Changes to a minibinder against holo-[acyl-carrier-protein] synthase

Our target is holo-[acyl-carrier-protein] synthase, with this sequence: MIVGLGTDIVEIERIEQKVPQAGDHEALAKCRLAKRVLTESEMAIFVASSKPGRYLAKRFAAKEAAAKALGTGIGRGVSFQHIEISNDANGAPQVNFSGGAAERLALLSGVRGHLSIADEKHYATATVILES

We start from this minibinder: DPRHEGASPENVRKALEAYIRMYEREGEYEKAARVRDFLRRNPNASFREFQRFVPDFFRYFRQ

The predicted pose of the binder on its target:
């Protein structure tokens, strides 16, 4: 049963203008927006990425979509740090919930989320469904 | 659509070396040592291999 649905769209250039150049690893690791949005695991991938601004934009869109699916948006006990995006063995994105996001998921009787991310030249979009 | 991949193994190594330096400056010597151990065991890790190991790697510090 679907217990939540959320979508978000992000203009990539608005994120990119806040992100240091690829290969400037120390500046990337200190990027304030990235530190707010990304978990420590995601940050390591971001710093090593050939397109860090696009990586961050996709993660931002995905976490906003996940928080909307939980019914709260970011806030009200749900933070970016409670939502982690990883990849399975086939490279497909996976969403994992912790802290306040996991508590909210449990209140919905949800057991897992499903995530789709798409991007084009100017935009990244994400959709999350939650199932019981 | 993941047409972006990724950094070369050299860039992955340089990024992790930057993390080691940052952890050492912050006094996070156990984290620095763990990153150093990973590089020793995986000197030519591809970006995809790195992405697959990162969650497990950092889960250690959440215990």
């Amino acid at each position: 049963m679907i217990v939540g649905l959320g979508t978000d769209i992000v203009e990539i250039e608005r994120i990119e203008q806040k992100v240091p150049q690829a290969g400037d690893h120390e500046a990337l690791a200190k990027c304030r927006l990235a530190k707010r949005v990304l978990t420590e695991s995601e940050m390591a991938i971001f710093v090593a990425s050939s397109k860090p601004g696009r990586y961050l934009a996709k993660r931002f869109a995905a976490k906003e979509a996940a928080a909307k699916a939980l019914g709260t948006g970011i806030g009200r006990g749900v933070s970016f740090q409670h939502i982690e995006i990883s990849n399975d063995a086939n490279g497909a994105p996976q969403v994992n919930f912790s802290g306040g996001a996991a508590e909210r998921l449990a209140l919905l009787s949800g057991v897992r989320g499903h995530l789709s991310i798409a991007d084009e030249k100017h935009y990244a979009t994400a959709t999350v469904i939650l199932e019981s | 659509d993941p047409r972006h991949e990724g950094a070369s193994p050299e860039n992955v190594r340089k990024a992790l070396e930057a993390y080691i330096r940052m952890y050492e400056r912050e006094g996070e010597y156990e984290k620095a040592a763990r990153v150093r151990d990973f590089l020793r065991r995986n000197p030519n890790a591809s970006f995809r291999e790195f992405q697959r190991f990162v969650p497990d790697f950092f889960r250690y510090f959440r215990q």

All the structures and binding changes here are computed predictions, not measurements.

We begin with p.Lys14Glu, whose predicted binding is far worse than that of the starting design, our first reference. Lys14, in the binder's first helix, only grazes target His25, yet with glutamate there the binder cannot be placed reliably. The charge reversal may be responsible, but so faint a contact does not explain the loss.

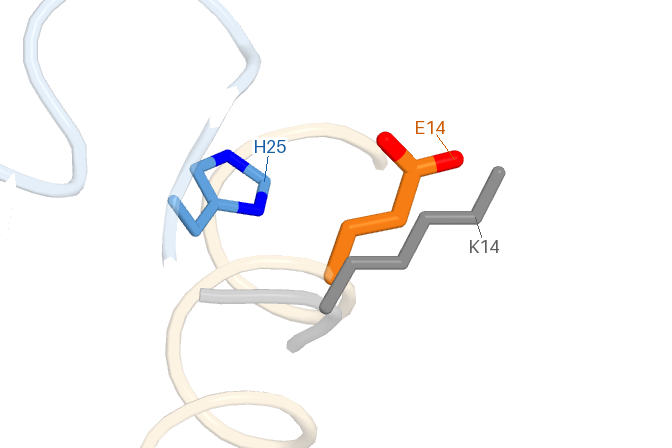
Here is p.Lys14Glu by target His25, with the old side chain gray, the new one orange and the target blue. Here and below, any dashes link polar atoms that lie close in one sampled model; the text counts only contacts that most of the models share.

Next, p.Ala18Leu weakens predicted affinity. Binder Ala18, also in the first helix, lightly touches target His25 and Glu26, and the leucine mutant has no dependable pose. There may be too little room for a branched side chain.

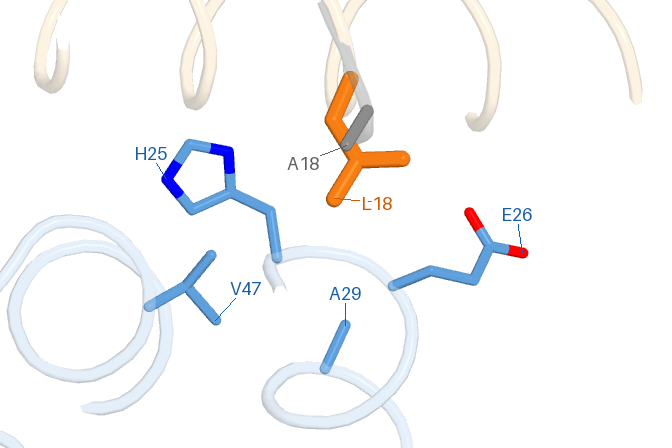
We see p.Ala18Leu with target His25, Glu26, Ala29 and Val47.

The change p.Arg62Asn leaves us with a stronger predicted binder, which becomes the reference. Near the end of the binder's third helix, arginine has no lasting contact with the target, whereas asparagine forms a hydrogen bond to target Glu40. Making that bond from a short side chain may help in this setting.

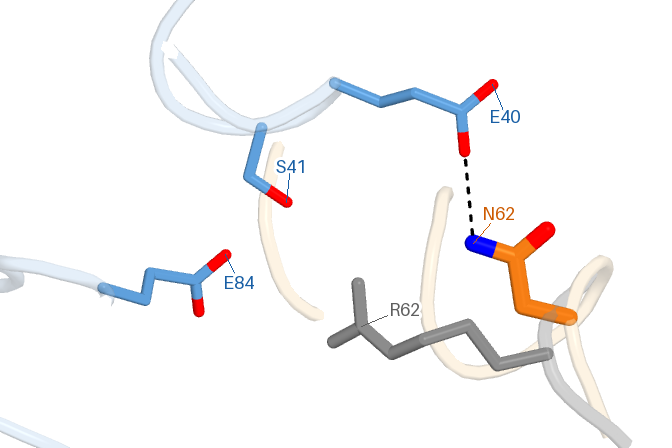
This is p.Arg62Asn with target Glu40, Ser41 and Glu84.

Now compare p.Phe47Leu + p.Phe50Thr with the reference: its modelled binding is much worse. From the binder's third helix, Phe47 rests on target Ile45, and Phe50 covers target Ala44, Ile45 and Ala48. Without these rings, no convincing complex emerges. Smaller side chains probably cover this hydrophobic patch poorly, though we cannot separate the two changes.

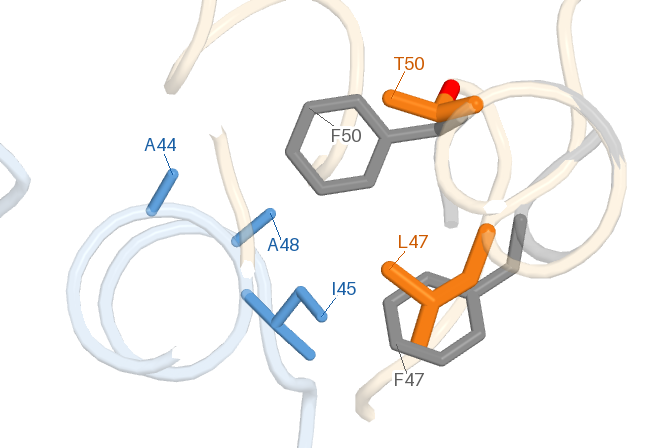
The p.Phe47Leu + p.Phe50Thr mutant is laid onto the earlier pose, by target Ala44, Ile45 and Ala48.

With p.His4Asp, predicted affinity improves, and we carry the change forward. In the binder's opening loop, histidine brushes target Ser50 and Lys51, while aspartate brushes only Lys51. Elsewhere, binder Glu5 gains packing against target Tyr55, and binder Ala15 against target Val47. A negative charge plausibly suits the nearby lysine and helps the loop settle.

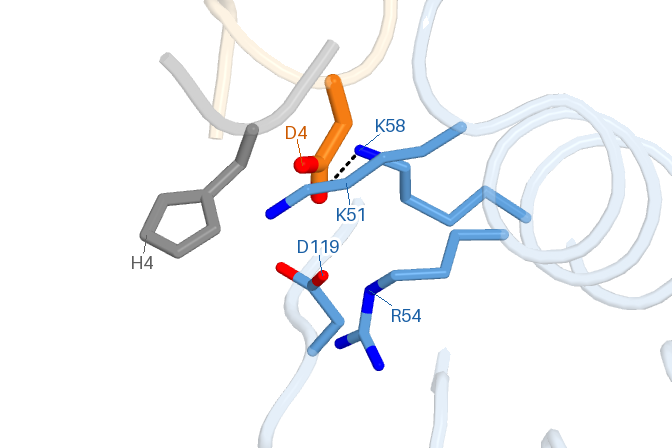
Around p.His4Asp are target Lys51, Arg54, Lys58 and Asp119.

The pair p.Tyr19Phe + p.Met22Tyr makes a far weaker predicted binder. In the binder's first helix, Tyr19 lies against target Ala44 and Val47, and Met22 against target Glu26 and Ala29. The mutant's placement is uncertain. The cause could be the lost hydroxyl, the exchange of a flexible chain for a bulky ring, or both.

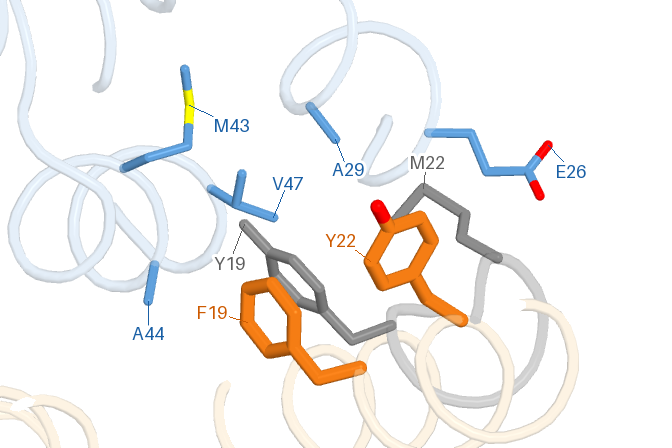
We see p.Tyr19Phe + p.Met22Tyr with target Glu26, Ala29, Ala44 and Val47.

Set against the reference, p.Gly6Pro has roughly equivalent computed binding, so we keep glycine. In the binder's loop, glycine skims target Ser49 and Ser50, and proline skims just Ser50. Binder Glu5 loses its packing with target Tyr55 and its salt bridge to target Arg59, which suggests those contacts are not essential.

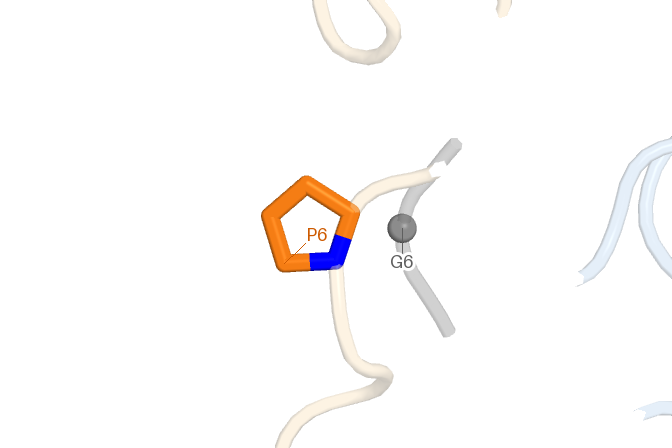
This is p.Gly6Pro, with no target residue near enough to draw.

Turning to p.Ala15Met, predicted affinity falls sharply. Binder Ala15 nestles among target His25, Val47 and Ala48, and methionine leaves no trustworthy pose. A lone methyl group probably lets the first helix approach closely, where a long side chain would hold it off.

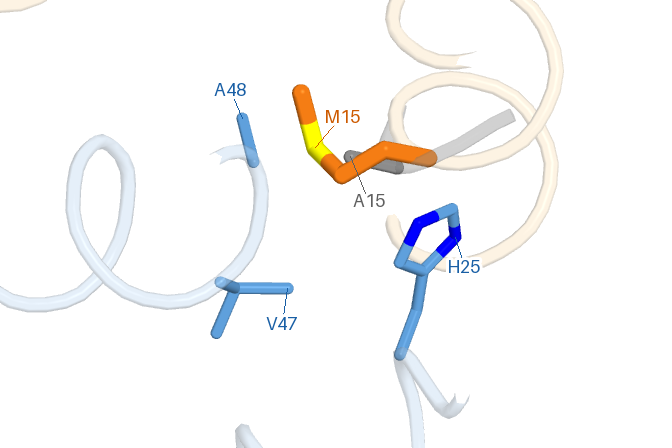
Here p.Ala15Met appears with target His25, Val47 and Ala48.

The change p.Phe58Met leaves a much weaker binder in the prediction. Both side chains reach from the third helix to target Glu40 and Ser41. Binder Lys31 gains a salt bridge to target Glu40, and binder Phe47 gains packing with target Ala48 and Ser49, while binder Val54 loses target Ala44. The contacts alone do not explain so large a drop, though the broad, rigid ring may seat the helix better.

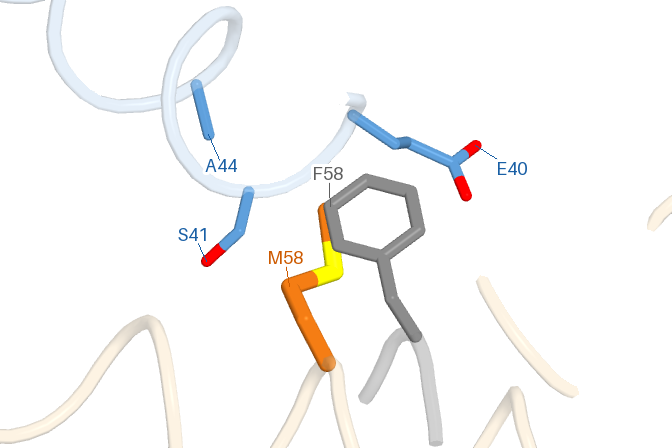
We see p.Phe58Met beside target Glu40, Ser41 and Ala44.

When p.Val12Ile + p.Asn62Arg is compared with the reference, its predicted binding is better, and both changes go forward. In the binder's first helix, Val12 has no steady target contact, while the slightly larger isoleucine just reaches target Ala48. Binder position 62 returns to arginine, trading its hydrogen bond to target Glu40 for a glancing touch. Since asparagine was favored earlier, isoleucine may supply the gain, but this mutant does not isolate it.

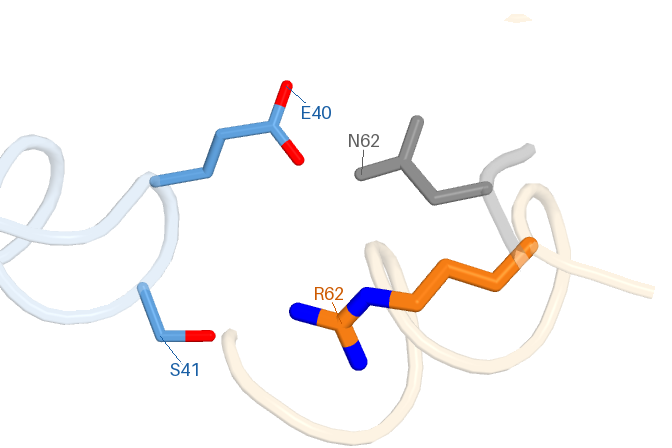
The p.Asn62Arg change is shown with target Glu40 and Ser41.

Next comes p.Arg21Gln + p.Met22Phe, which greatly weakens predicted affinity. Binder Arg21, in the first helix, forms a salt bridge with target Glu26, and its neighbor Met22 leans on target Glu26 and Ala29. The mutant cannot be positioned with confidence. Glutamine removes the charge and phenylalanine adds rigid bulk, and either could be costly.

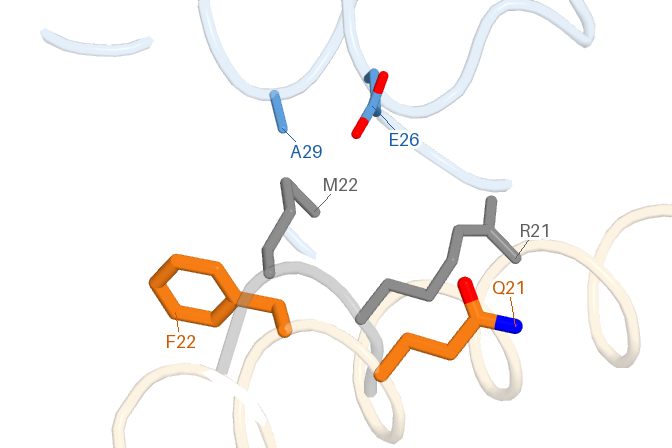
This is p.Arg21Gln + p.Met22Phe with target Glu26 and Ala29.

With p.Ala18Asn + p.Gln51Met, we expect a far weaker binder. Binder Asn18 presses on target His25 and Glu26, which alanine only grazed. In the binder's third helix, Met51 packs against target Ile45, where glutamine brushed target Ile45 and Asn87. However, binder Arg21 and Met22 both lose their hold on target Glu26. Crowding at binder position 18 would fit the leucine result, but methionine may also contribute.

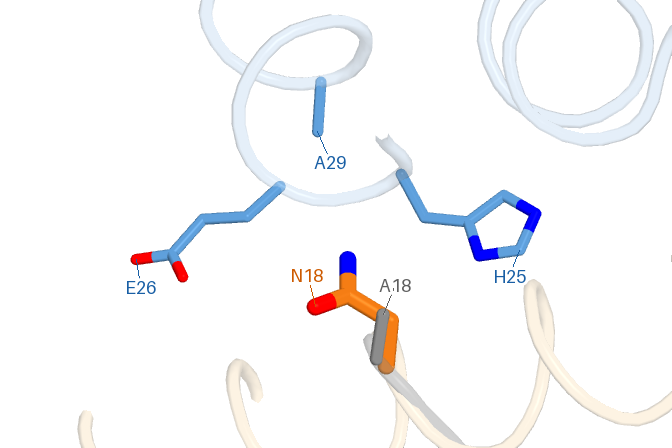
The p.Ala18Asn change appears with target His25, Glu26 and Ala29.

The p.Ala15Leu mutant is predicted to bind far worse than the reference. Alanine's fit against target His25, Val47 and Ala48 gives way to an unreliable pose. Leucine and methionine are both hydrophobic and comfortable in helices, so size is the likely problem.

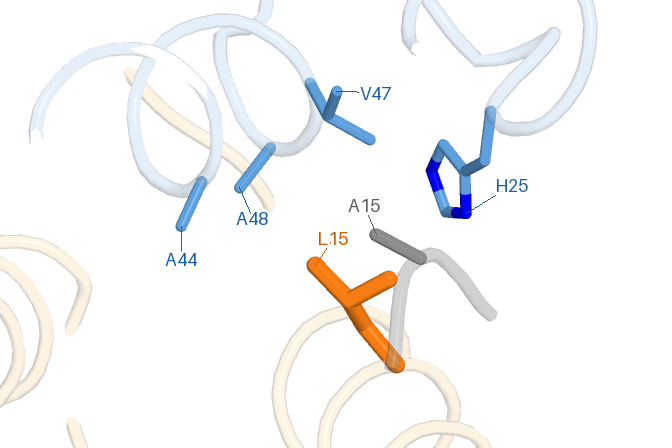
Around p.Ala15Leu are target His25, Ala44, Val47 and Ala48.

As for p.Ile12Met + p.Val54Ser, it lowers modelled affinity steeply. Binder Ile12 only skims target Ala48, while binder Val54, in the third helix, sits against target Ser41 and Ala44. The mutant finds no clear placement. Small, polar serine may give up useful packing, though we cannot rule out an effect of methionine.

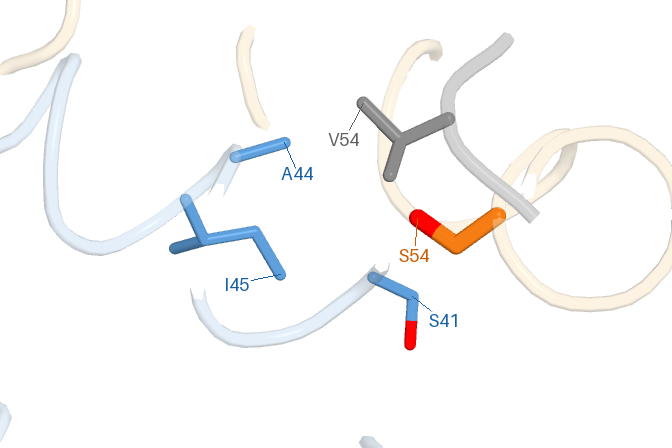
We see p.Val54Ser with target Ser41, Ala44 and Ile45.

The change p.Arg21Pro gives a much weaker predicted binder. The salt bridge to target Glu26 disappears, and proline makes no stable contact in its place. Proline also lacks the backbone hydrogen that a helix uses for bonding, so it may distort the first helix as well.

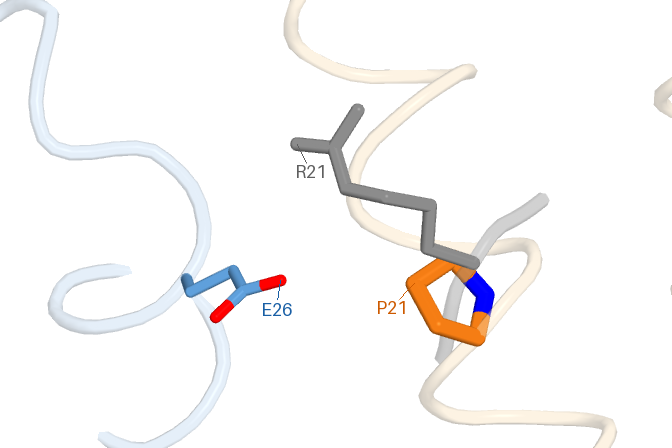
Here is p.Arg21Pro beside target Glu26.

Compared with the reference, p.Arg62Tyr has far worse computed binding. Arginine hardly touches target Glu40, whereas tyrosine both packs against it and forms a hydrogen bond to it. These contacts do not explain the loss. Asparagine bonded to the same residue with the opposite outcome, so that bond is no guarantee of a gain.

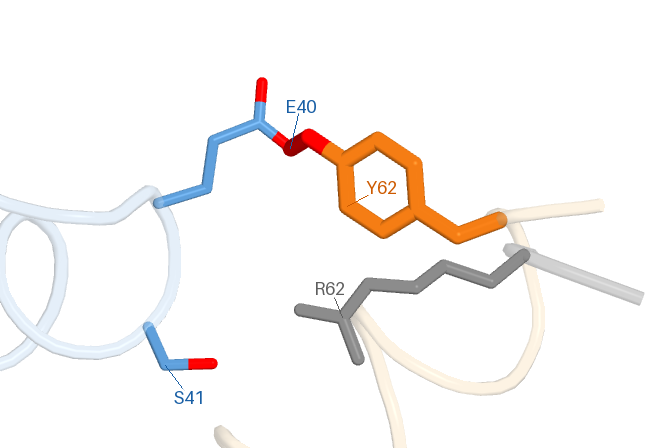
This is p.Arg62Tyr with target Glu40 and Ser41.

With p.Ala7Pro, predicted affinity weakens. Both residues rest on target Ala48 from the binder's loop. Binder Asp4 escapes the like charge of target Asp119, but binder Glu5 loses target Tyr55 and Arg59. Those Glu5 contacts also vanished with p.Gly6Pro at no clear cost, so a backbone constraint at this position may matter more.

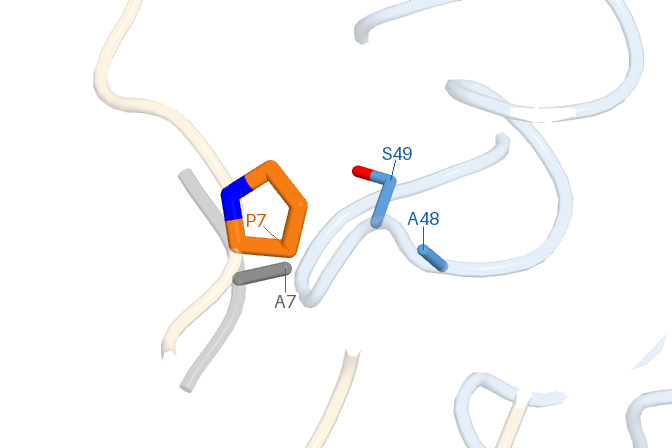
We see p.Ala7Pro with target Ala48 and Ser49.

The best design overall is therefore the start with p.His4Asp + p.Val12Ile, position 62 having returned to arginine. It is predicted to bind far better than the start, with a confidently modelled interface. Here is its sequence: DPRDEGASPENIRKALEAYIRMYEREGEYEKAARVRDFLRRNPNASFREFQRFVPDFFRYFRQ

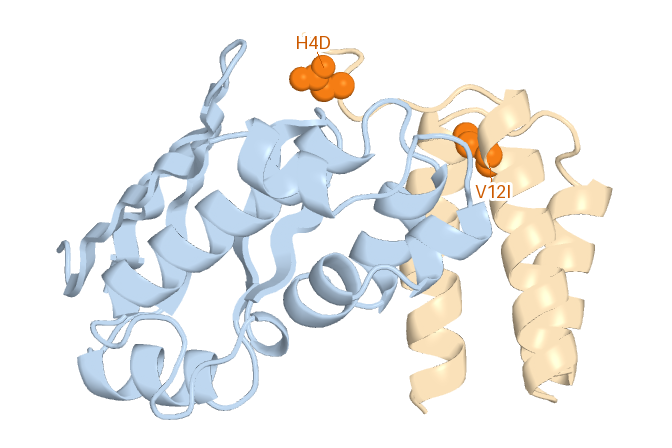
The whole final complex has the target pale blue, the binder pale orange and the side chains that differ from the start as orange spheres.

So what does this target want? The predictions favor close hydrophobic cover of the target helix bearing Ala44, Ile45, Val47 and Ala48. The binder supplies a small Ala15, aromatic Tyr19, Phe47 and Phe50, and a compact Val54, with the Phe58 ring over target Glu40 and Ser41. Alanine is also preferred at binder position 18, and flexible Met22 and hydrophobic Ile12 are worth keeping. The evidence for binder positions 12, 19, 22, 47, 50 and 54 comes only from paired changes.

Around that patch, the predictions favor complementary charges. In the final model, binder Asp4 pairs with target Lys51 and Lys58, binder Glu5 with target Lys58 and Arg59, and binder Arg21 and Arg25 with target Glu26. On the binder, they argue against larger side chains at 15 and 18, proline at 7 or 21, methionine at 58 and tyrosine at 62, even where a change appears to add contacts.